Interviewer: What is the target?

Designer: A T9SS type A sorting domain-containing protein from Weeksellaceae, possibly just one domain of it.

Interviewer: Our binder is a 75-residue minibinder, and these are the sequences.

Target: MVDETTNNRVSFDNLSWTCYEKLATDDVNMNSAKLVIYPNPVKNHEFIINGVEKNETIQIYNLNGQLVQTIQHVTNNSKVKLNNLPKGIYIVKTKNQSNKIIVN

Starting binder: SFFLHLFYLVAGNPSQEEMSKILEGMSDKQTLVVFELRMMYLKMSKKEKKEAYKDPIGFMKEMLKELKEKLAASN

This is the structural model for those sequences.
């Protein structure tokens, strides 16, 4: 049974995360090294992206795993316009990579 | 414990706002791991999800192993 609830009644212990993160997630080889997105946090509901394949389709997900936007025909150093998304953390996925963006 | 907190983020269905607050102070790698595990969990059958609640820690360790294998195969 998960002891934690959705109400933030128990804050995460940052020290516990640091210790366990090194043991549990350090072995995970995330392939996100070349997907560059700026500015982050996003400004004016848009960002510039680098590290995509030519003419790539990218997808924006919320943290619940729901697809919130698809953008087609993306090229390196091009401007990507976001829908008017609620503030929060979103994931930009390409074919081979993912990265986090922050919408204020 | 870490694995129980991870299980909550992956299987416990927190709101987008709660997820954002918890992950806000964490690295991009940590956020991406949580997201990928959640995507894997959401694709699971109802039966598999029920089995996860019987052993949340063992389940999360197996999911991390699967994620590592998935990422190694995509290189």
């Amino acid at each position: 049974m998960v002891d934690e609830t959705t109400n933030n009644r128990v804050s995460f212990d940052n020290l516990s995360w640091t210790c366990y993160e090194k043991l549990a997630t350090d072995d995970v080889n995330m392939n996100s090294a070349k997907l560059v997105i700026y500015p982050n946090p996003v400004k004016n509901h848009e960002f510039i992206i680098n590290g995509v394949e030519k003419n790539e389709t990218i997808q924006i997900y919320n943290l619940n795993g729901q697809l919130v936007q698809t953008i087609q025909h993306v090229t390196n150093n091009s401007k990507v316009k976001l829908n008017n998304l609620p503030k929060g953390i979103y994931i930009v996925k390409t074919k081979n990579q993912s990265n986090k963006i922050i919408v204020n | 414990s870490f694995f129980l907190h991870l299980f909550y983020l992956v299987a416990g269905n927190p709101s987008q706002e709660e997820m954002s607050k918890i992950l806000e102070g964490m690295s991009d790698k940590q956020t991406l791991v949580v997201f990928e595990l959640r995507m894997m969990y959401l694709k699971m059958s109802k039966k598999e999800k029920k089995e996860a609640y019987k052993d949340p820690i063992g389940f999360m360790k197996e999911m991390l192993k699967e994620l590592k294998e998935k990422l190694a195969a995509s290189n």

Where does it sit?

Designer: Its third helix lies across target strand residues Y61, I91, K93 and K100 and reaches V28 and M30. Its second helix meets target I89 and the N62 to G65 loop, and its fifth meets D27 and V28. All structures and effects of sequence changes here are computed, not measured. Each candidate is compared with the reference, the best design so far.

Interviewer: If we introduce P14L, should we expect the binder to improve?

Designer: Yes, a large improvement is expected, and this becomes the reference. Either side chain in this binder loop only grazes target N64, but binder Q16 gains target Y90, F35 gains L63, and R38 hydrogen-bonds to N64. Removing proline may free the backbone to seat these residues better.

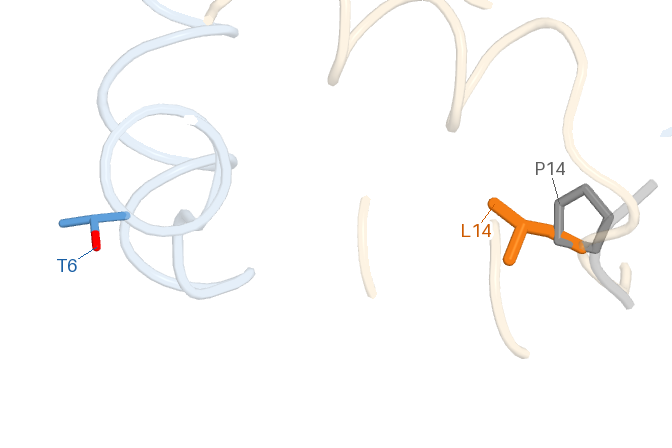
P14L near target T6, with the old side chain gray, the new one orange and target residues blue. The close-ups each come from a single predicted structure, whose polar contacts are dashed; only those that persist from model to model count as bonds in the text.

Interviewer: What's the binding verdict on Q16N?

Designer: No real change is predicted, so Q16 stays. The shorter amide in the second helix stops packing against target L63 and Y90 but keeps its hydrogen bonds to the L63 and I89 backbone, which may be what matters most.

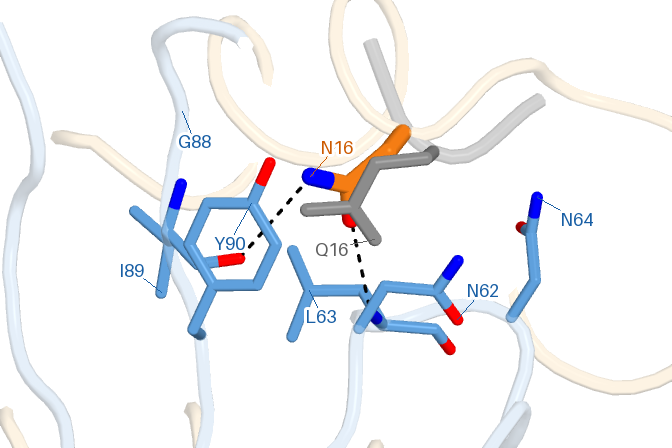
Q16N with target N62, L63, I89 and Y90.

Interviewer: Does L9Y+I22L strengthen or weaken the complex?

Designer: It is predicted to weaken it, and both are dropped. In the first two helices, binder L9 loses target Y20 and I22 loses F12. The binder moves, and its S20 loses a hydrogen bond to the target I89 backbone. Either substitution could be responsible.

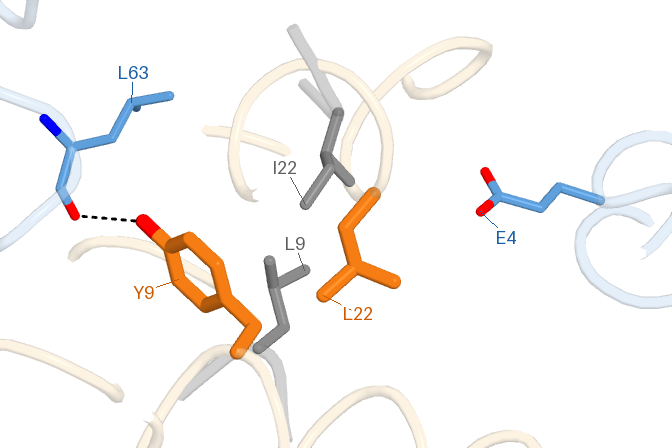
L9Y+I22L with target E4 and L63, the old binder laid onto the new pose.

Interviewer: Should we expect improvement from L6Y+S20D+K68R?

Designer: No, expect a steep decline, so the reference holds. Binder Y6 reaches target Y20, and D20 keeps serine's contacts with G88 and I89. But R68 in the fifth helix loses lysine's salt bridge to target D27 despite having the same charge, and the pose shifts. That loss may contribute, though it isn't isolated.

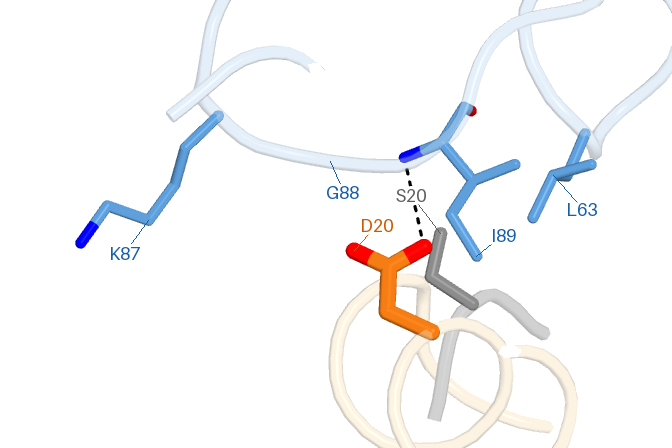
S20D with target K87, G88 and I89.

Interviewer: What's the verdict on Q16E+F35M+L42Q?

Designer: Unfavorable: weaker predicted binding, and none is kept. Binder E16 loses the hydrogen bonds to the target L63 and I89 backbone, plausibly because glutamate cannot donate as an amide does. In the third helix, M35 loses target Y61, while Q42 gains a hydrogen bond to the N64 backbone. The binder shifts, and the individual effects are unclear.

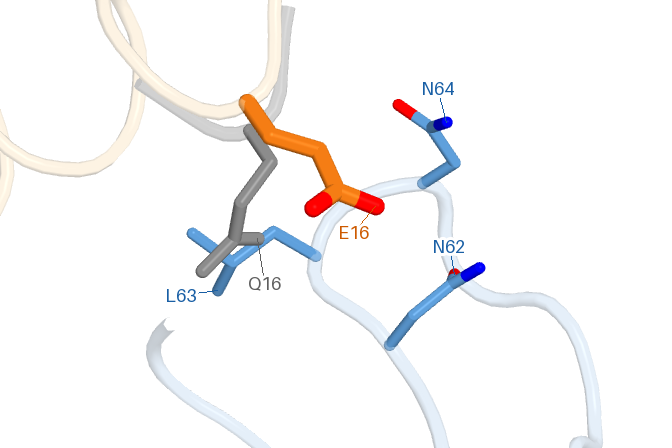
Q16E with target N62, L63 and N64, the old binder laid onto the new pose.

Interviewer: Does E24Q strengthen or weaken the complex?

Designer: Neither, in the prediction, so it isn't adopted. Both side chains only brush target I89 from the second helix, so the charge seems unimportant.

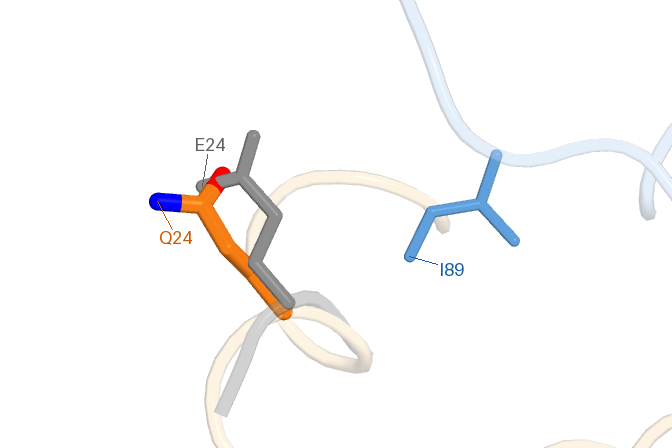
E24Q beside target I89.

Interviewer: Would R38N improve the binder?

Designer: No, expect no meaningful change, and R38 stays. From the third helix, arginine hydrogen-bonds to target N64 and the L63 backbone, whereas asparagine just rests against N64. A new backbone hydrogen bond from binder Q16 to N64 may compensate.

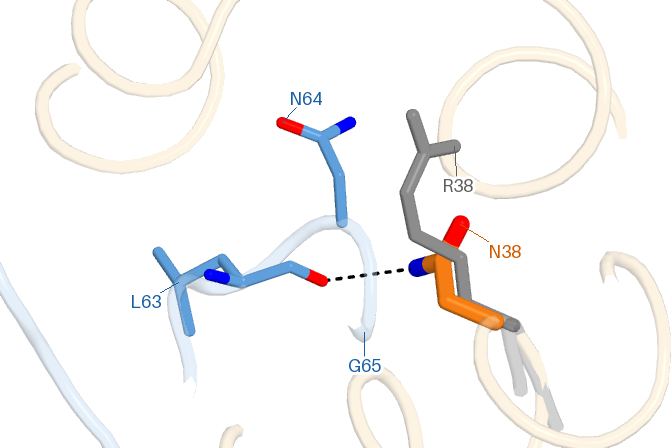
R38N with target L63, N64 and G65.

Interviewer: What's the binding verdict on L4P+M26F?

Designer: Favorable: stronger predicted binding, making this the new reference. Both are binder loop positions. P4 loses leucine's faint contact with target N8, and F26 only skims K100. Binder L42 now packs against target N64, but the contacts do little to explain the gain.

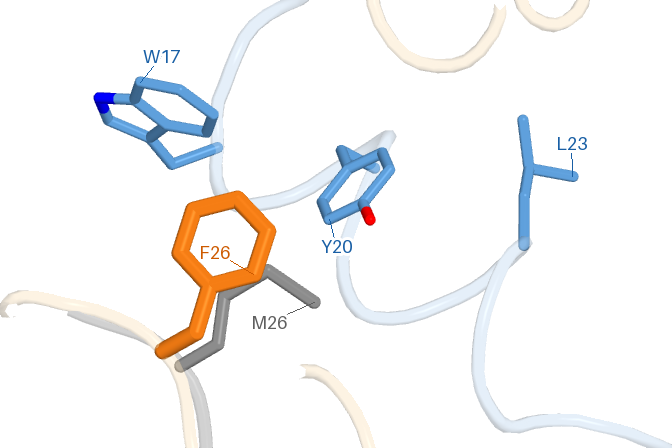
M26F with target W17, Y20 and L23.

Interviewer: Does R38Q strengthen or weaken the complex?

Designer: It is predicted to weaken it greatly, so R38 remains. Glutamine keeps the hydrogen bond to the target L63 backbone but loses the one to N64, and binder S20, F35 and L42 lose packing against I89, L63 and N64, respectively. Asparagine was tolerated on the earlier reference, so losing the charge or that bond is not a sufficient explanation.

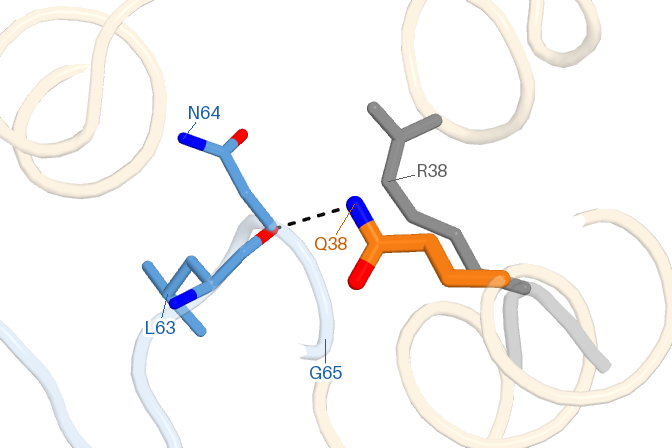
R38Q with target L63, N64 and G65.

Interviewer: If we introduce H5F+S15F+E36D, should we expect improvement?

Designer: No, expect a sharp decline, and all are discarded. In the binder's loops, F5 trades target L15 for Y20, and F15 loses serine's light touch on N64. D36 in the third helix keeps the salt bridge to target K93, but the pose changes. Perhaps the shorter acid pulls the helix over, or the new rings displace it.

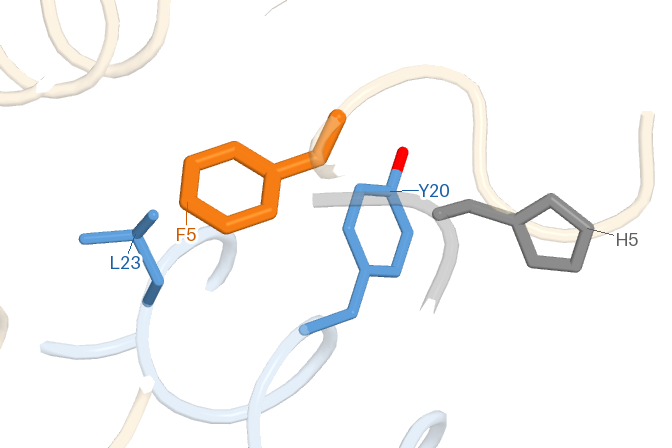
H5F with target Y20 and L23, the old binder laid onto the new pose.

Interviewer: What's the verdict on F35I?

Designer: Unfavorable: much weaker predicted binding, so F35 stays. Isoleucine still meets target L63 and I91 but loses Y61, as methionine did. The binder shifts, and its Q16 loses the hydrogen bond to the target I89 backbone. The broad aromatic ring appears to span this patch in a way the aliphatic side chains don't.

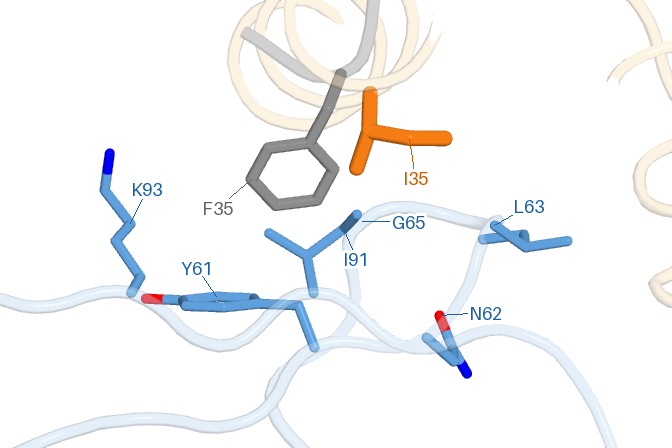
F35I with target Y61, L63, I91 and K93.

Interviewer: Does M19R+E24S+K29R strengthen or weaken the complex?

Designer: It is predicted to strengthen it, and all three enter the reference. In the second helix, R19 keeps methionine's packing against target L63 and adds a hydrogen bond to N64, while S24 still only brushes I89. In the third, R29 keeps the hydrogen bond to the target V28 backbone but leaves M30. The pose adjusts, and binder R38 switches its hydrogen bonding to the N64 backbone. R19's long stem and polar tip may suit this loop, but its effect isn't isolated.

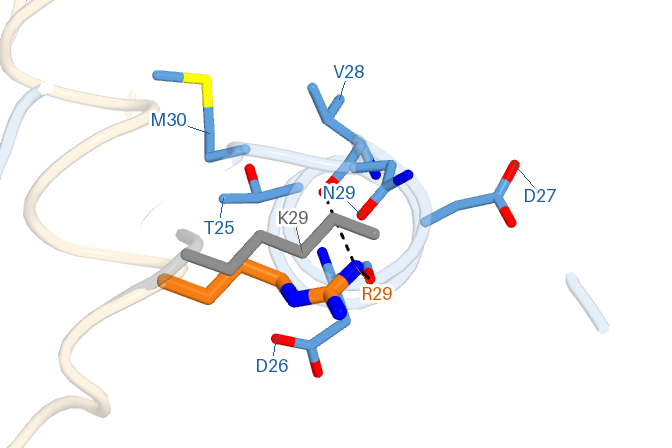
K29R with target T25, D26, V28 and M30.

Interviewer: Should we expect F26M to improve the binder?

Designer: No, expect little difference, and F26 stays. Either residue only skims target K100. This hints that P4 drove the earlier paired gain, though the background has since changed.

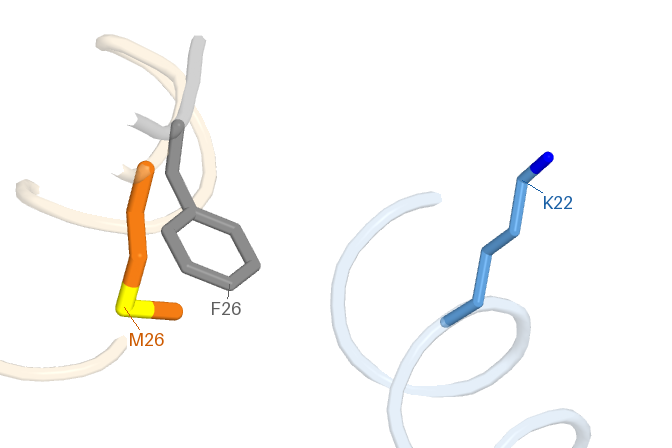
F26M beside target K22.

Interviewer: What's the verdict on F26M+N75Q?

Designer: Indifferent: no real predicted change, so the reference stands. Binder M26 again grazes target K100, and the terminal residue has no lasting contact as either amide. Binder L6 picks up target T25 without evident benefit.

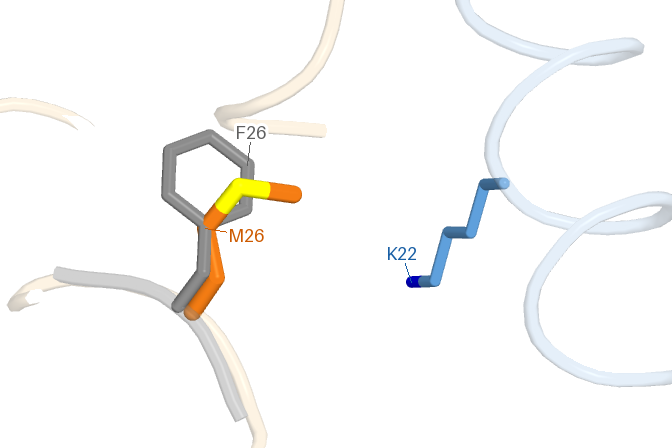
F26M near target K22.

Interviewer: Does L9M+F26M strengthen or weaken the complex?

Designer: Neither, as modelled, and the pair isn't kept. Both methionines reach target W17, which the old residues did not, while binder R38 loses packing against N64. The changes may cancel, or W17 may offer little.

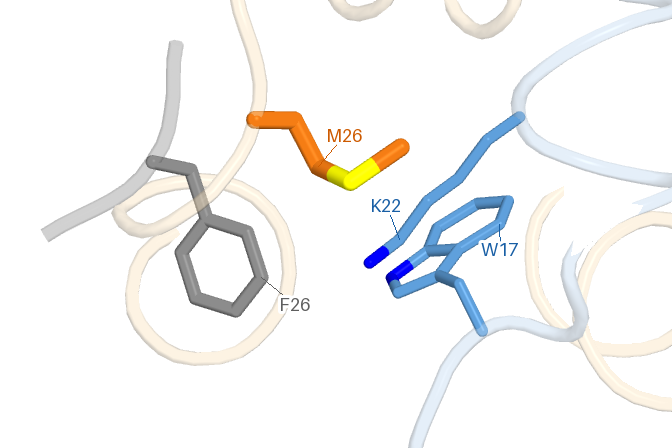
F26M with target W17 and K22.

Interviewer: Would F2W+Q16R+L64V improve the binder?

Designer: No, a large decline is expected, so all are dropped. Binder W2 just grazes target Y20, and V64 in the fifth helix loses a faint contact with A24. R16 gives up the hydrogen bonds to the target L63 and I89 backbone, and the binder moves. Arginine may be too long there, although its partners could share the blame.

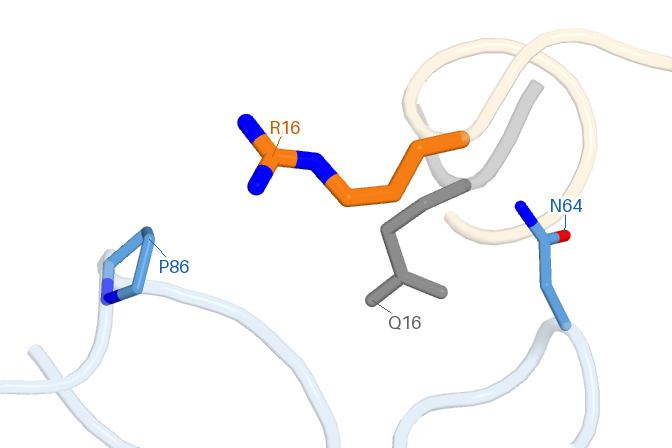
Q16R with target N64 and P86, the old binder laid onto the new pose.

Interviewer: What's the binding verdict on L9M alone?

Designer: Essentially unchanged predicted binding, so L9 stays. Neither side chain holds a steady target contact here, which probably explains the tolerance.

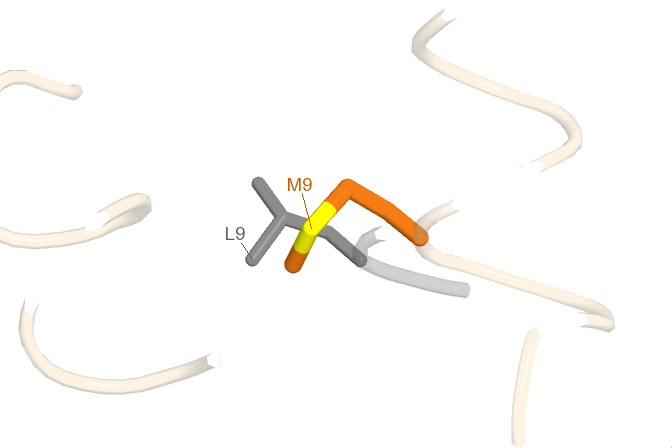
L9M, with no target residue close enough to be drawn.

Interviewer: Does F2G+P4Q+E36V strengthen or weaken the complex?

Designer: It is predicted to weaken it severely, with no reliable placement for the binder, so none is kept. Binder F2 and P4 had no steady contacts, whereas E36 packed against target M30 and formed the K93 salt bridge. Valine cannot supply that charge, making it the likeliest cause, though unproven.

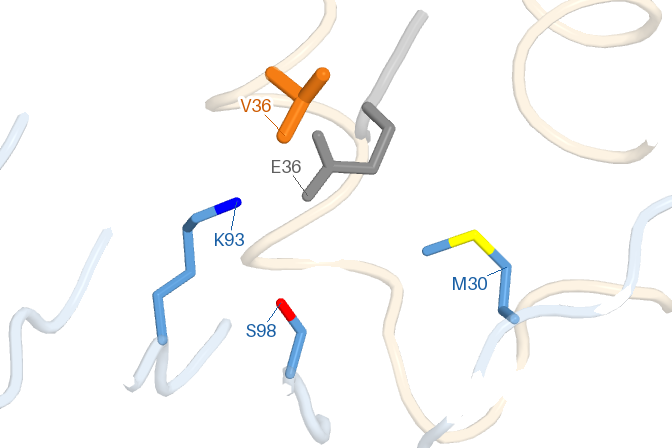
E36V with target M30, K93 and S98, the variant laid onto the earlier design's pose.

Interviewer: Which design comes out best?

Designer: The one carrying L4P+P14L+M19R+E24S+M26F+K29R. It is predicted to bind far better than the start, with a confidently modelled interface.

Final binder: SFFPHLFYLVAGNLSQEERSKILSGFSDRQTLVVFELRMMYLKMSKKEKKEAYKDPIGFMKEMLKELKEKLAASN

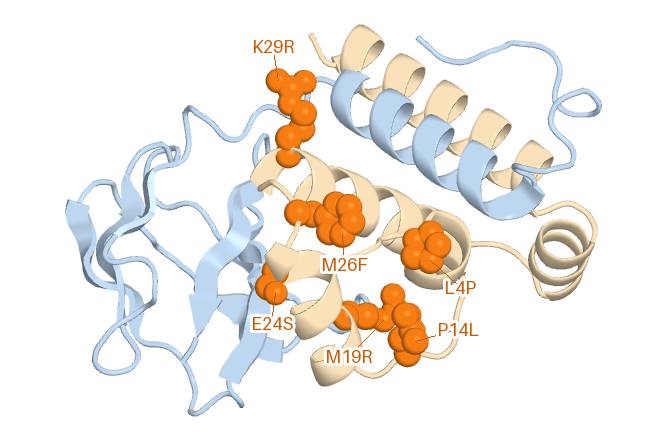
The final complex, with the target pale blue, the binder pale orange and side chains that differ from the start as orange spheres.

Interviewer: So what does this target want from a binder?

Designer: The predictions favor a hydrophobic third helix with aromatic F35 against target Y61 and I91. Binder L32, V33 and M39, never varied, extend that surface over target V28, M30 and Y61. Around it, binder D28, E36 and K68 pair with oppositely charged target K100, K93 and D27.

At the target's L63, N64 and I89, they favor hydrogen bonding from an amide at binder position 16, serine at 20 and arginines at 19 and 38, with leucine rather than proline at 14. Positions 24, 26 and 75 tolerate the conservative changes tried, and position 9 accepts methionine.

The clearest substitutions to avoid are F35I and R38Q. The predictions also caution against a charge at 16, altering E36 or K68, and adding aromatic bulk near the binder's amino terminus, though that evidence comes only from combined substitutions.